Minibinder substitutions against an Acinetobacter BLUF domain-containing protein

The target is a BLUF domain-containing protein from Acinetobacter.

Target sequence: MNMFHTKKWYFVKGVSRVKLHALCYCSVRRGSHENLLDEIHDILEVAKKFNKKHNITGVLYYSEGRFFQYIEGLERVIEDLFDHIAVDPRHHYVHYFGTNLIYERRFSGWSMKYVQKNSRVELFFKNRGEKTLMSLGLNESNLPDFLDELVLAE

Starting binder: SAEEDTAEFINIALFVISEGYGVDLTEEDNRELRARFREAIRRAGVNPGELSREGRRELLADLEEVFQEYLRQ

Predicted starting complex, target first:
């Protein structure tokens, strides 16, 4: 098999030849409560299939009308994916936090982890004087801590 | 896997149902309801990841009944 033919090329023998990147965004959901189950299921189904195929890992968080998503993989692939996500009619007011180089995956083993409102994430926001993601000013200084909470969440 | 699909469906279902009732669950309630949802799915013998859209709605309705029974206790 030609090594340039497989996506495993950049991890052969434990040496990375291509750097990993991550990006995240938050947004406001468009839709009624009655469609929420089906919409989350449909989003996760499509994301898992695409992400498995392209070696993308990540997390989707939903609470109180807002999405937060963080994805990891090859820079071009995840940025192309985000271009499609950004115009998805199921949300709007998309706030992109940028794409950054990473040295290891936070969500290894998760083609897309789903996290909902729970006591761990609520405590994170409460410790910063906020109850919901809507009011939290996510930035470079607090995003790593938030992501660590999402890794540990159920 | 079927176990992962079940855990994920429980997460979504519990959130959707509790939001619909406007109820903030304690950690203890969350743990107990998850266990009851898992048992109900096991007894039904279904894999939520393999259900049709209609099947998922029916399962959600069944889990809502489990939720309602729990709240009455």
């Amino acid at each position: 098999m030609n090594m340039f033919h497989t996506k495993k090329w950049y991890f052969v023998k434990g040496v990375s030849r291509v750097k990993l990147h991550a990006l995240c965004y938050c947004s406001v959901r468009r839709g009624s409560h009655e469609n929420l189950l089906d919409e989350i299921h449909d989003i996760l189904e499509v994301a898992k299939k695409f992400n498995k195929k392209h070696n993308i890992t990540g997390v989707l968080y939903y609470s109180e009308g807002r999405f937060f998503q963080y994805i990891e993989g090859l820079e071009r692939v995840i940025e192309d994916l985000f271009d499609h996500i950004a115009v998805d009619p199921r949300h709007h007011y998309v706030h992109y936090f940028g794409t950054n180089l990473i040295y290891e995956r936070r969500f290894s083993g998760w083609s897309m982890k789903y996290v909902q409102k729970n006591s761990r994430v609520e405590l994170f926001f409460k410790n910063r004087g906020e109850k919901t993601l809507m009011s939290l000013g996510l930035n470079e200084s607090n995003l790593p801590d938030f992501l660590d909470e999402l890794v540990l969440a159920e | 896997s079927a176990e992962e699909d079940t855990a994920e469906f429980i997460n979504i279902a519990l959130f959707v149902i509790s939001e619909g009732y406007g109820v903030d669950l304690t950690e203890e309630d969350n743990r107990e309801l998850r266990a009851r949802f898992r048992e109900a799915i096991r007894r039904a013998g279904v894999n939520p990841g393999e259900l049709s859209r209609e099947g998922r709605r029916e399962l959600l309705a069944d889990l809502e009944e489990v939720f309602q029974e729990y709240l009455r206790q």

All structures and binding effects here are computed estimates that only experiments could confirm.

What does V16E/E27Y do to the starting binder, the first parent? Predicted binding is far weaker, and the parent stays. In the parent, V16 rests against target L36 and L37 and makes a backbone hydrogen bond with target H33, while E27 hydrogen-bonds to target S119. The mutant cannot be placed reliably on the target. A charge beside two leucines is a plausible cause, though either substitution could be responsible.

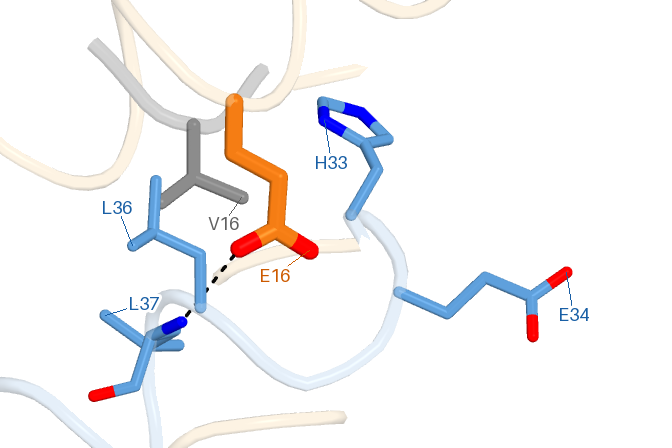
V16E near target H33, L36 and L37, with the old side chain gray, the new one orange and target residues blue. These views use one predicted model apiece and draw its polar contacts as dashes; some don't hold up in repeat predictions, and the text doesn't count them.

How does I12A/E19R fare? The modelled interface deteriorates sharply, leaving no dependable bound structure. The parent's I12 sits among target L37, I40 and Y114, whereas its E19 only grazes target H33 and K117. Lost hydrophobic bulk at position 12 therefore seems the likelier problem.

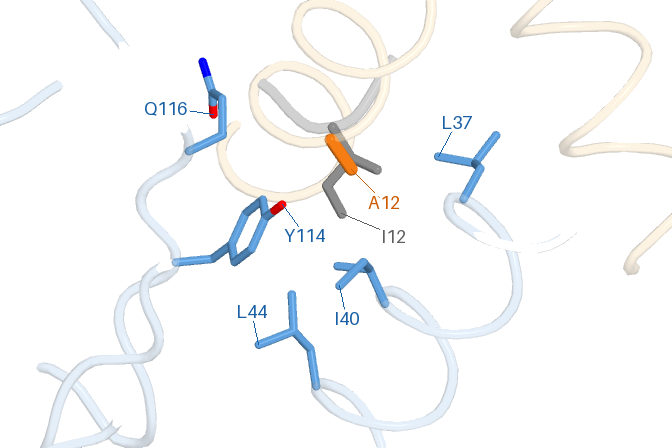
I12A with target L37, I40, L44 and Y114.

What happens with F15K/G20A/E27D? The set is computed to be unfavorable. Binder K15 keeps the phenylalanine's contacts with target Y62 and Q116 but exchanges target L36 for K117, a like charge that may suit it poorly. Binder A20 still just brushes target H33, and D27 retains the hydrogen bond to target S119. Elsewhere, binder N11 loses its bond to target Q116, and new contacts from binder I12, E19 and N30 apparently do not compensate.

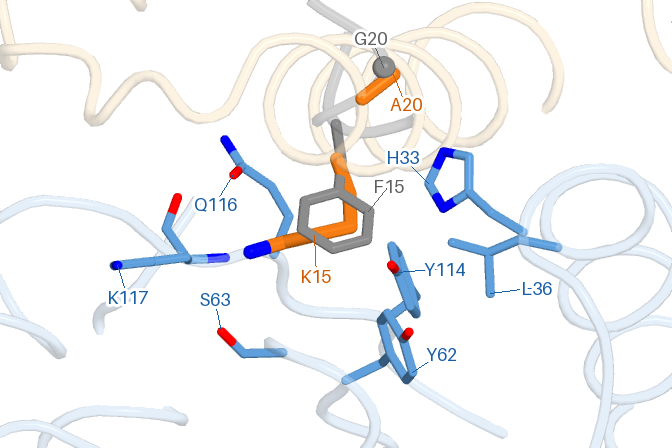
F15K/G20A with target H33, L36, Y62, Q116 and K117.

What is the effect of E8K/I12Y/R56N? Predicted binding is much weaker, and the mutant's position is uncertain. The parent's E8 forms a salt bridge with target K48, which lysine could turn into repulsion. Tyrosine may crowd the space I12 occupies, and asparagine may fall short of target H41, which binder R56 touches.

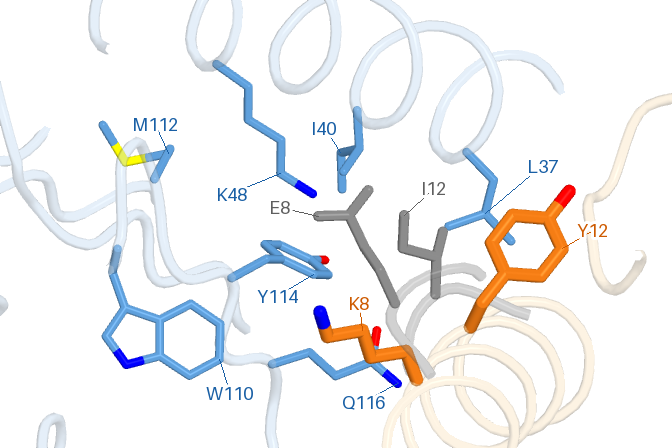
I12Y/E8K with target L37, I40, K48 and Y114.

How about E8M/R57Y? This pair is computed to be strongly unfavorable, with no trustworthy complex. Neither new side chain can make the parent's salt bridge, from E8 to target K48 or from R57 to target D38, suggesting that at least one of these pairings matters.

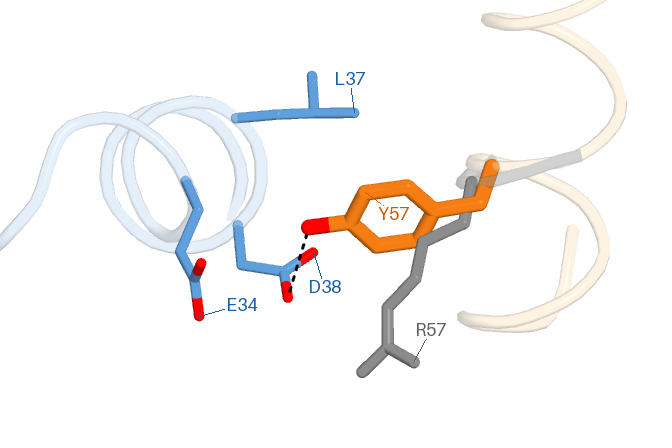
R57Y with target E34, L37 and D38.

What comes of I12G/E27D? The modelled interface deteriorates so far that no clear binding arrangement remains. Glycine removes the side chain that meets target L37, I40 and Y114, and it tends to destabilize helices. Since binder D27 can still reach target S119 in an earlier mutant, I12G is the main suspect.

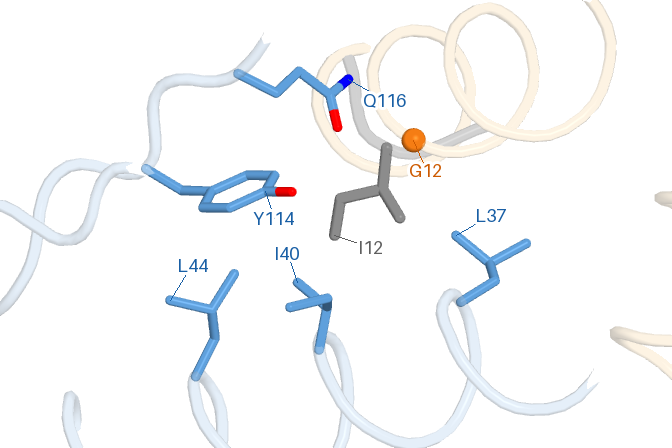
I12G with target L37, I40, L44 and Y114.

Where does E8W/E19M/L60V lead? Predicted binding is far weaker, so the starting binder remains the parent. Tryptophan cannot form the salt bridge to target K48, and valine has less reach toward target L37 than binder L60 does. Without a reliable structure of the mutant, these remain possible explanations only.

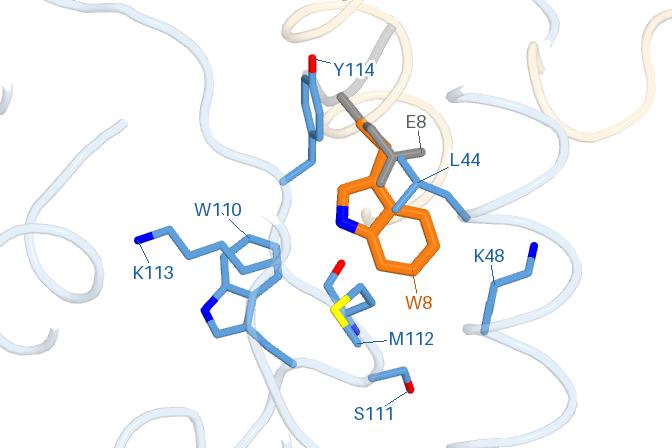
E8W with target L44, K48, W110 and Y114.

What does A7E/A13L/D24E change? The modelled interface improves, and this mutant becomes the parent. Binder L13 reaches target L37, where alanine has no steady contact. Binder E24 preserves the salt bridge to target K117, despite lying near the like charge of target E122, and binder position 7 stays out of contact. Binder R56 also gains salt bridges to target D38 and D42, while binder E8, I12 and F15 lose touch with target L44, L37 and L36, respectively. The new packing and charge pairs may explain the gain, but no single substitution can be credited.

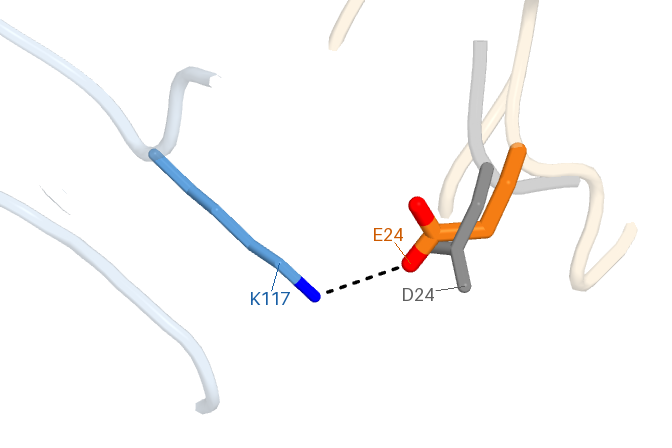
D24E with target K117.

What does Y21S do on its own? It is computed to be highly unfavorable and is dropped. Neither tyrosine nor serine holds a steady contact with the target. Elsewhere, binder L13 loses target L37 and binder R57 loses a hydrogen bond to target N35, although binder R53 gains a salt bridge to target D42. The tyrosine may support the binder's own fold, but direct contacts do not explain the result.

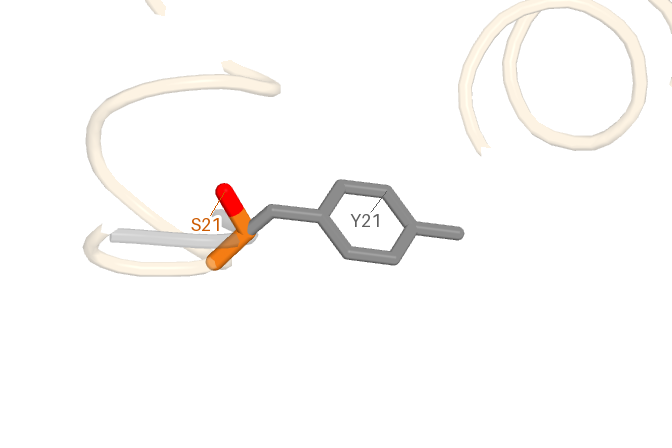
Y21S, with no target residue near enough to draw.

How does N11L compare with the parent? Predicted binding is essentially unchanged, and N11 is retained. Leucine gives up a side-chain hydrogen bond to target Q116 but keeps the backbone one, and a salt bridge appears between binder R34 and target E154. The asparagine's amide thus looks dispensable.

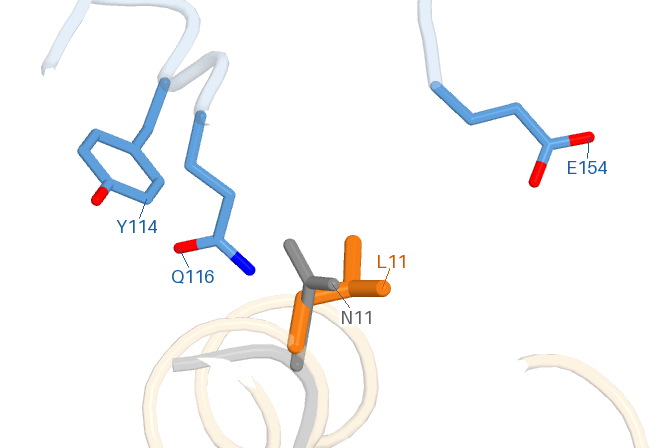
N11L with target Y114, Q116 and E154.

What follows from F9D/R56G? The modelled interface deteriorates severely, and the binder has no well-defined placement. Glycine erases the side chain that pairs with target D38 and D42 and lies against target H41. Binder F9 only skims target L37, but aspartate there could put a charge near a hydrophobic surface.

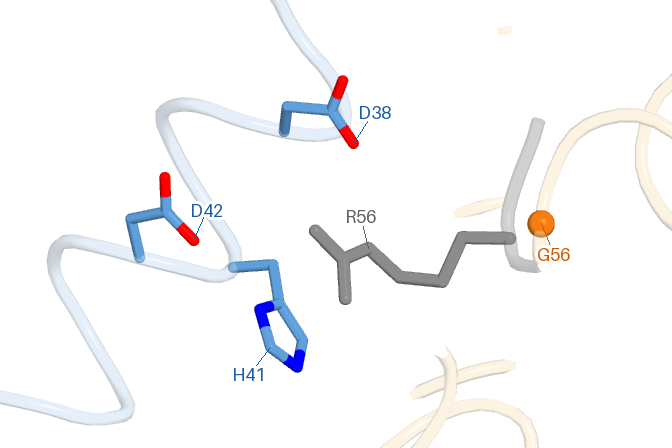
R56G laid onto the parent's pose, with target D38, H41 and D42.

How does A2E/R34F turn out? Predicted binding is stronger, and both substitutions pass into the parent. Neither position touches the target steadily, before or after. Binder R53 gains a salt bridge to target D42 while binder R57 loses its hydrogen bond to target N35, an exchange that does not clearly account for the gain.

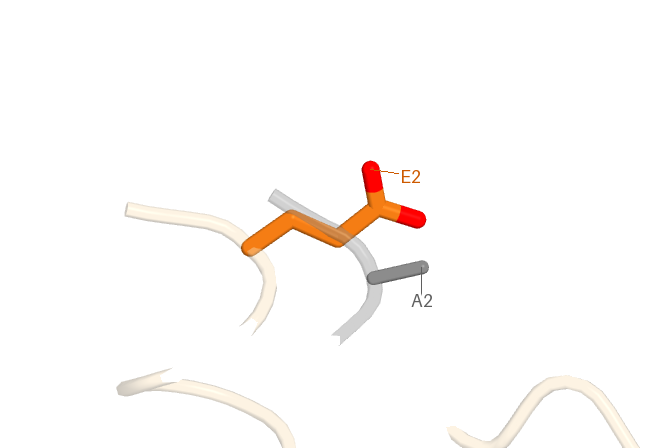
A2E, with no target residue near enough to draw.

What is the result of F15M? It is computed to be favorable and is carried forward. Methionine keeps the ring's contacts with target Y62 and Q116 and adds target L36. Binder E19 now settles against target H33 and Y62 and hydrogen-bonds to the latter. A flexible, nonpolar side chain probably fits this spot more closely and lets its helical neighbor engage.

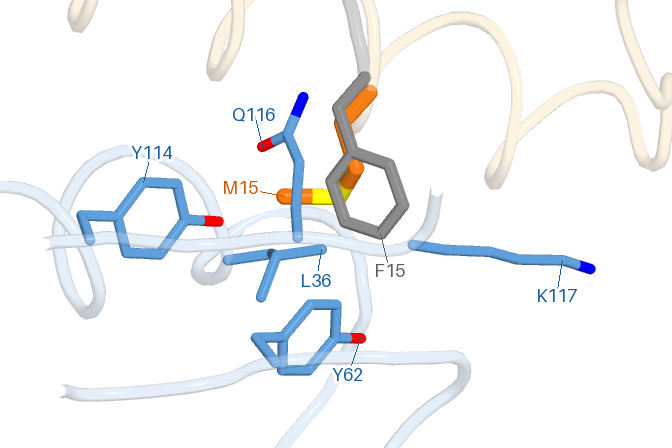
F15M with target L36, Y62 and Q116.

And what of V16I? Predicted binding is weaker, so valine stays. Isoleucine retains the backbone bond to target H33 and the contacts with target L36 and L37, and adds packing against H33. However, binder M15 loses target L36, and binder E19 no longer lies snugly against target H33 and Y62. One extra carbon seems enough to displace the neighbors.

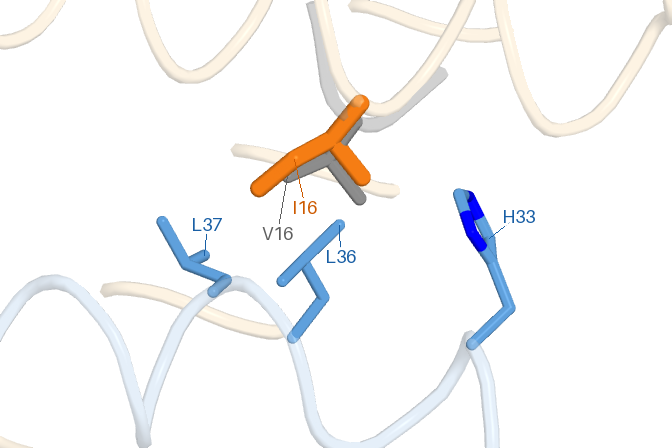
V16I with target H33, L36 and L37.

How does the binder respond to E8K/M15S/V16M? The modelled interface deteriorates greatly, with no credible bound arrangement. Lysine reverses the charge facing target K48, serine offers little to target L36, Y62 and Q116, and methionine may be too long for the valine's place. Their separate effects cannot be told apart.

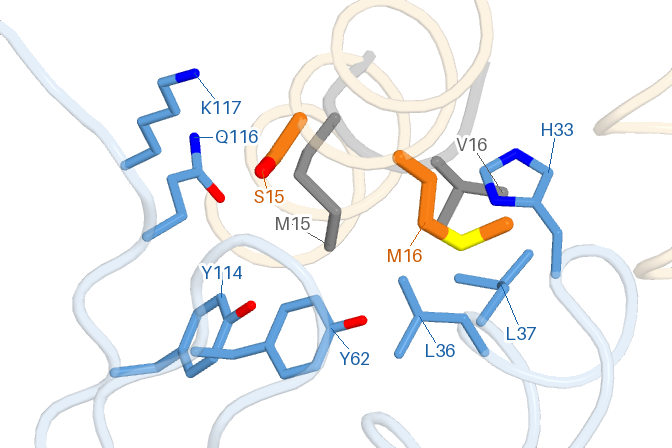
V16M/M15S with target H33, L36, L37, Y62 and Q116.

What does E8V/V16I/E19N bring? Predicted binding is much weaker, and the complex cannot be modelled with confidence. V16I alone costs less, so the other substitutions probably add to the damage. Valine removes the salt bridge to target K48, and the shorter asparagine may miss target Y62.

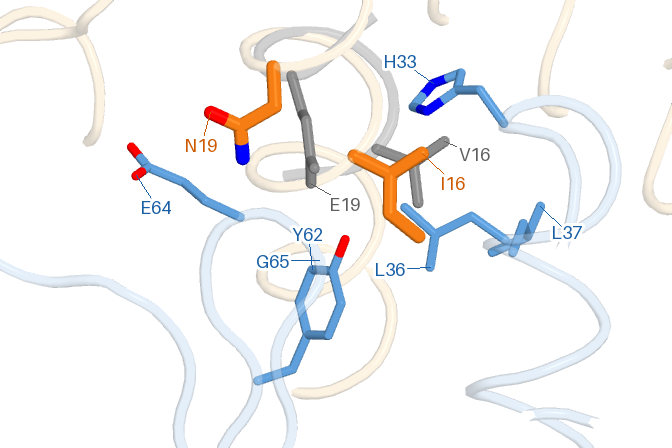
E19N/V16I laid onto the parent's pose, with target H33, L36, L37 and Y62.

How does M15R/E19Q/R56Q perform? It is computed to be very unfavorable, has no reliable placement and is not kept. Arginine would bring a positive charge near target L36 and K117, as lysine does in the earlier mutant at position 15. Binder Q56 cannot make the salt bridges to target D38 and D42, and Q19 may alter the bond to target Y62.

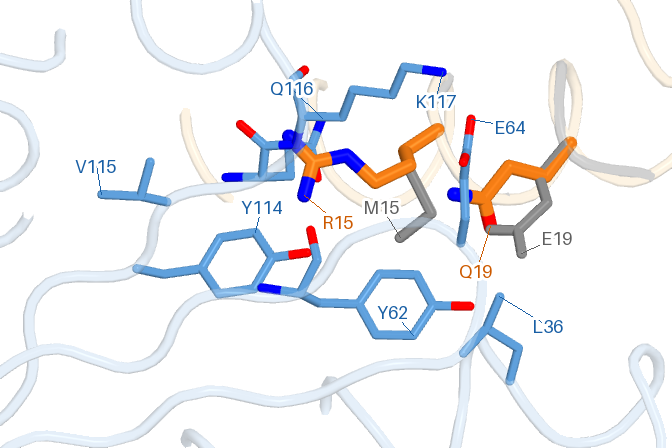
M15R/E19Q laid onto the parent's pose, with target L36, Y62, Q116 and K117.

The best design overall carries A2E/A7E/A13L/F15M/D24E/R34F. Its interface is modelled with confidence, and its predicted binding is far stronger than the starting binder's.

Final binder: SEEEDTEEFINILLMVISEGYGVELTEEDNRELFARFREAIRRAGVNPGELSREGRRELLADLEEVFQEYLRQ

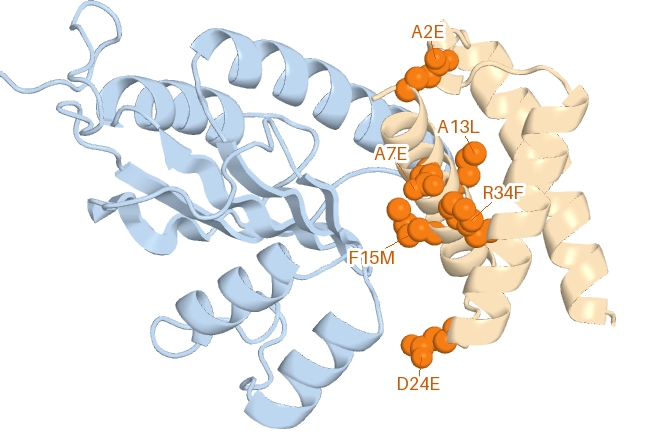
The final complex, with the target pale blue, the binder pale orange and side chains that differ from the start as orange spheres.

What does this target want from a binder? The predictions favor closely fitted nonpolar side chains on the binder's first helix: I12 against target I40 and Y114, L13 against target L37, M15 against target L36, Y62 and Q116, and V16 against target L36 and L37. Binder L60 also meets L37 from the third helix.

Around this center, they favor complementary charges and hydrogen bonds. Binder D5 and E8 pair with target K48, binder E24 with target K117, and binder R53, R56 and R57 with target D38, R56 also reaching D42. Binder E19 and E27 hydrogen-bond to target Y62 and S119, respectively.

The predictions argue against enlarging binder V16 or replacing Y21 with serine, even though Y21 makes no steady target contact. Judging from combined substitutions only, they also disfavor a much smaller or larger side chain at binder position 12, a charge at 15 or 16, and loss of the native charge at 8, 56 or 57.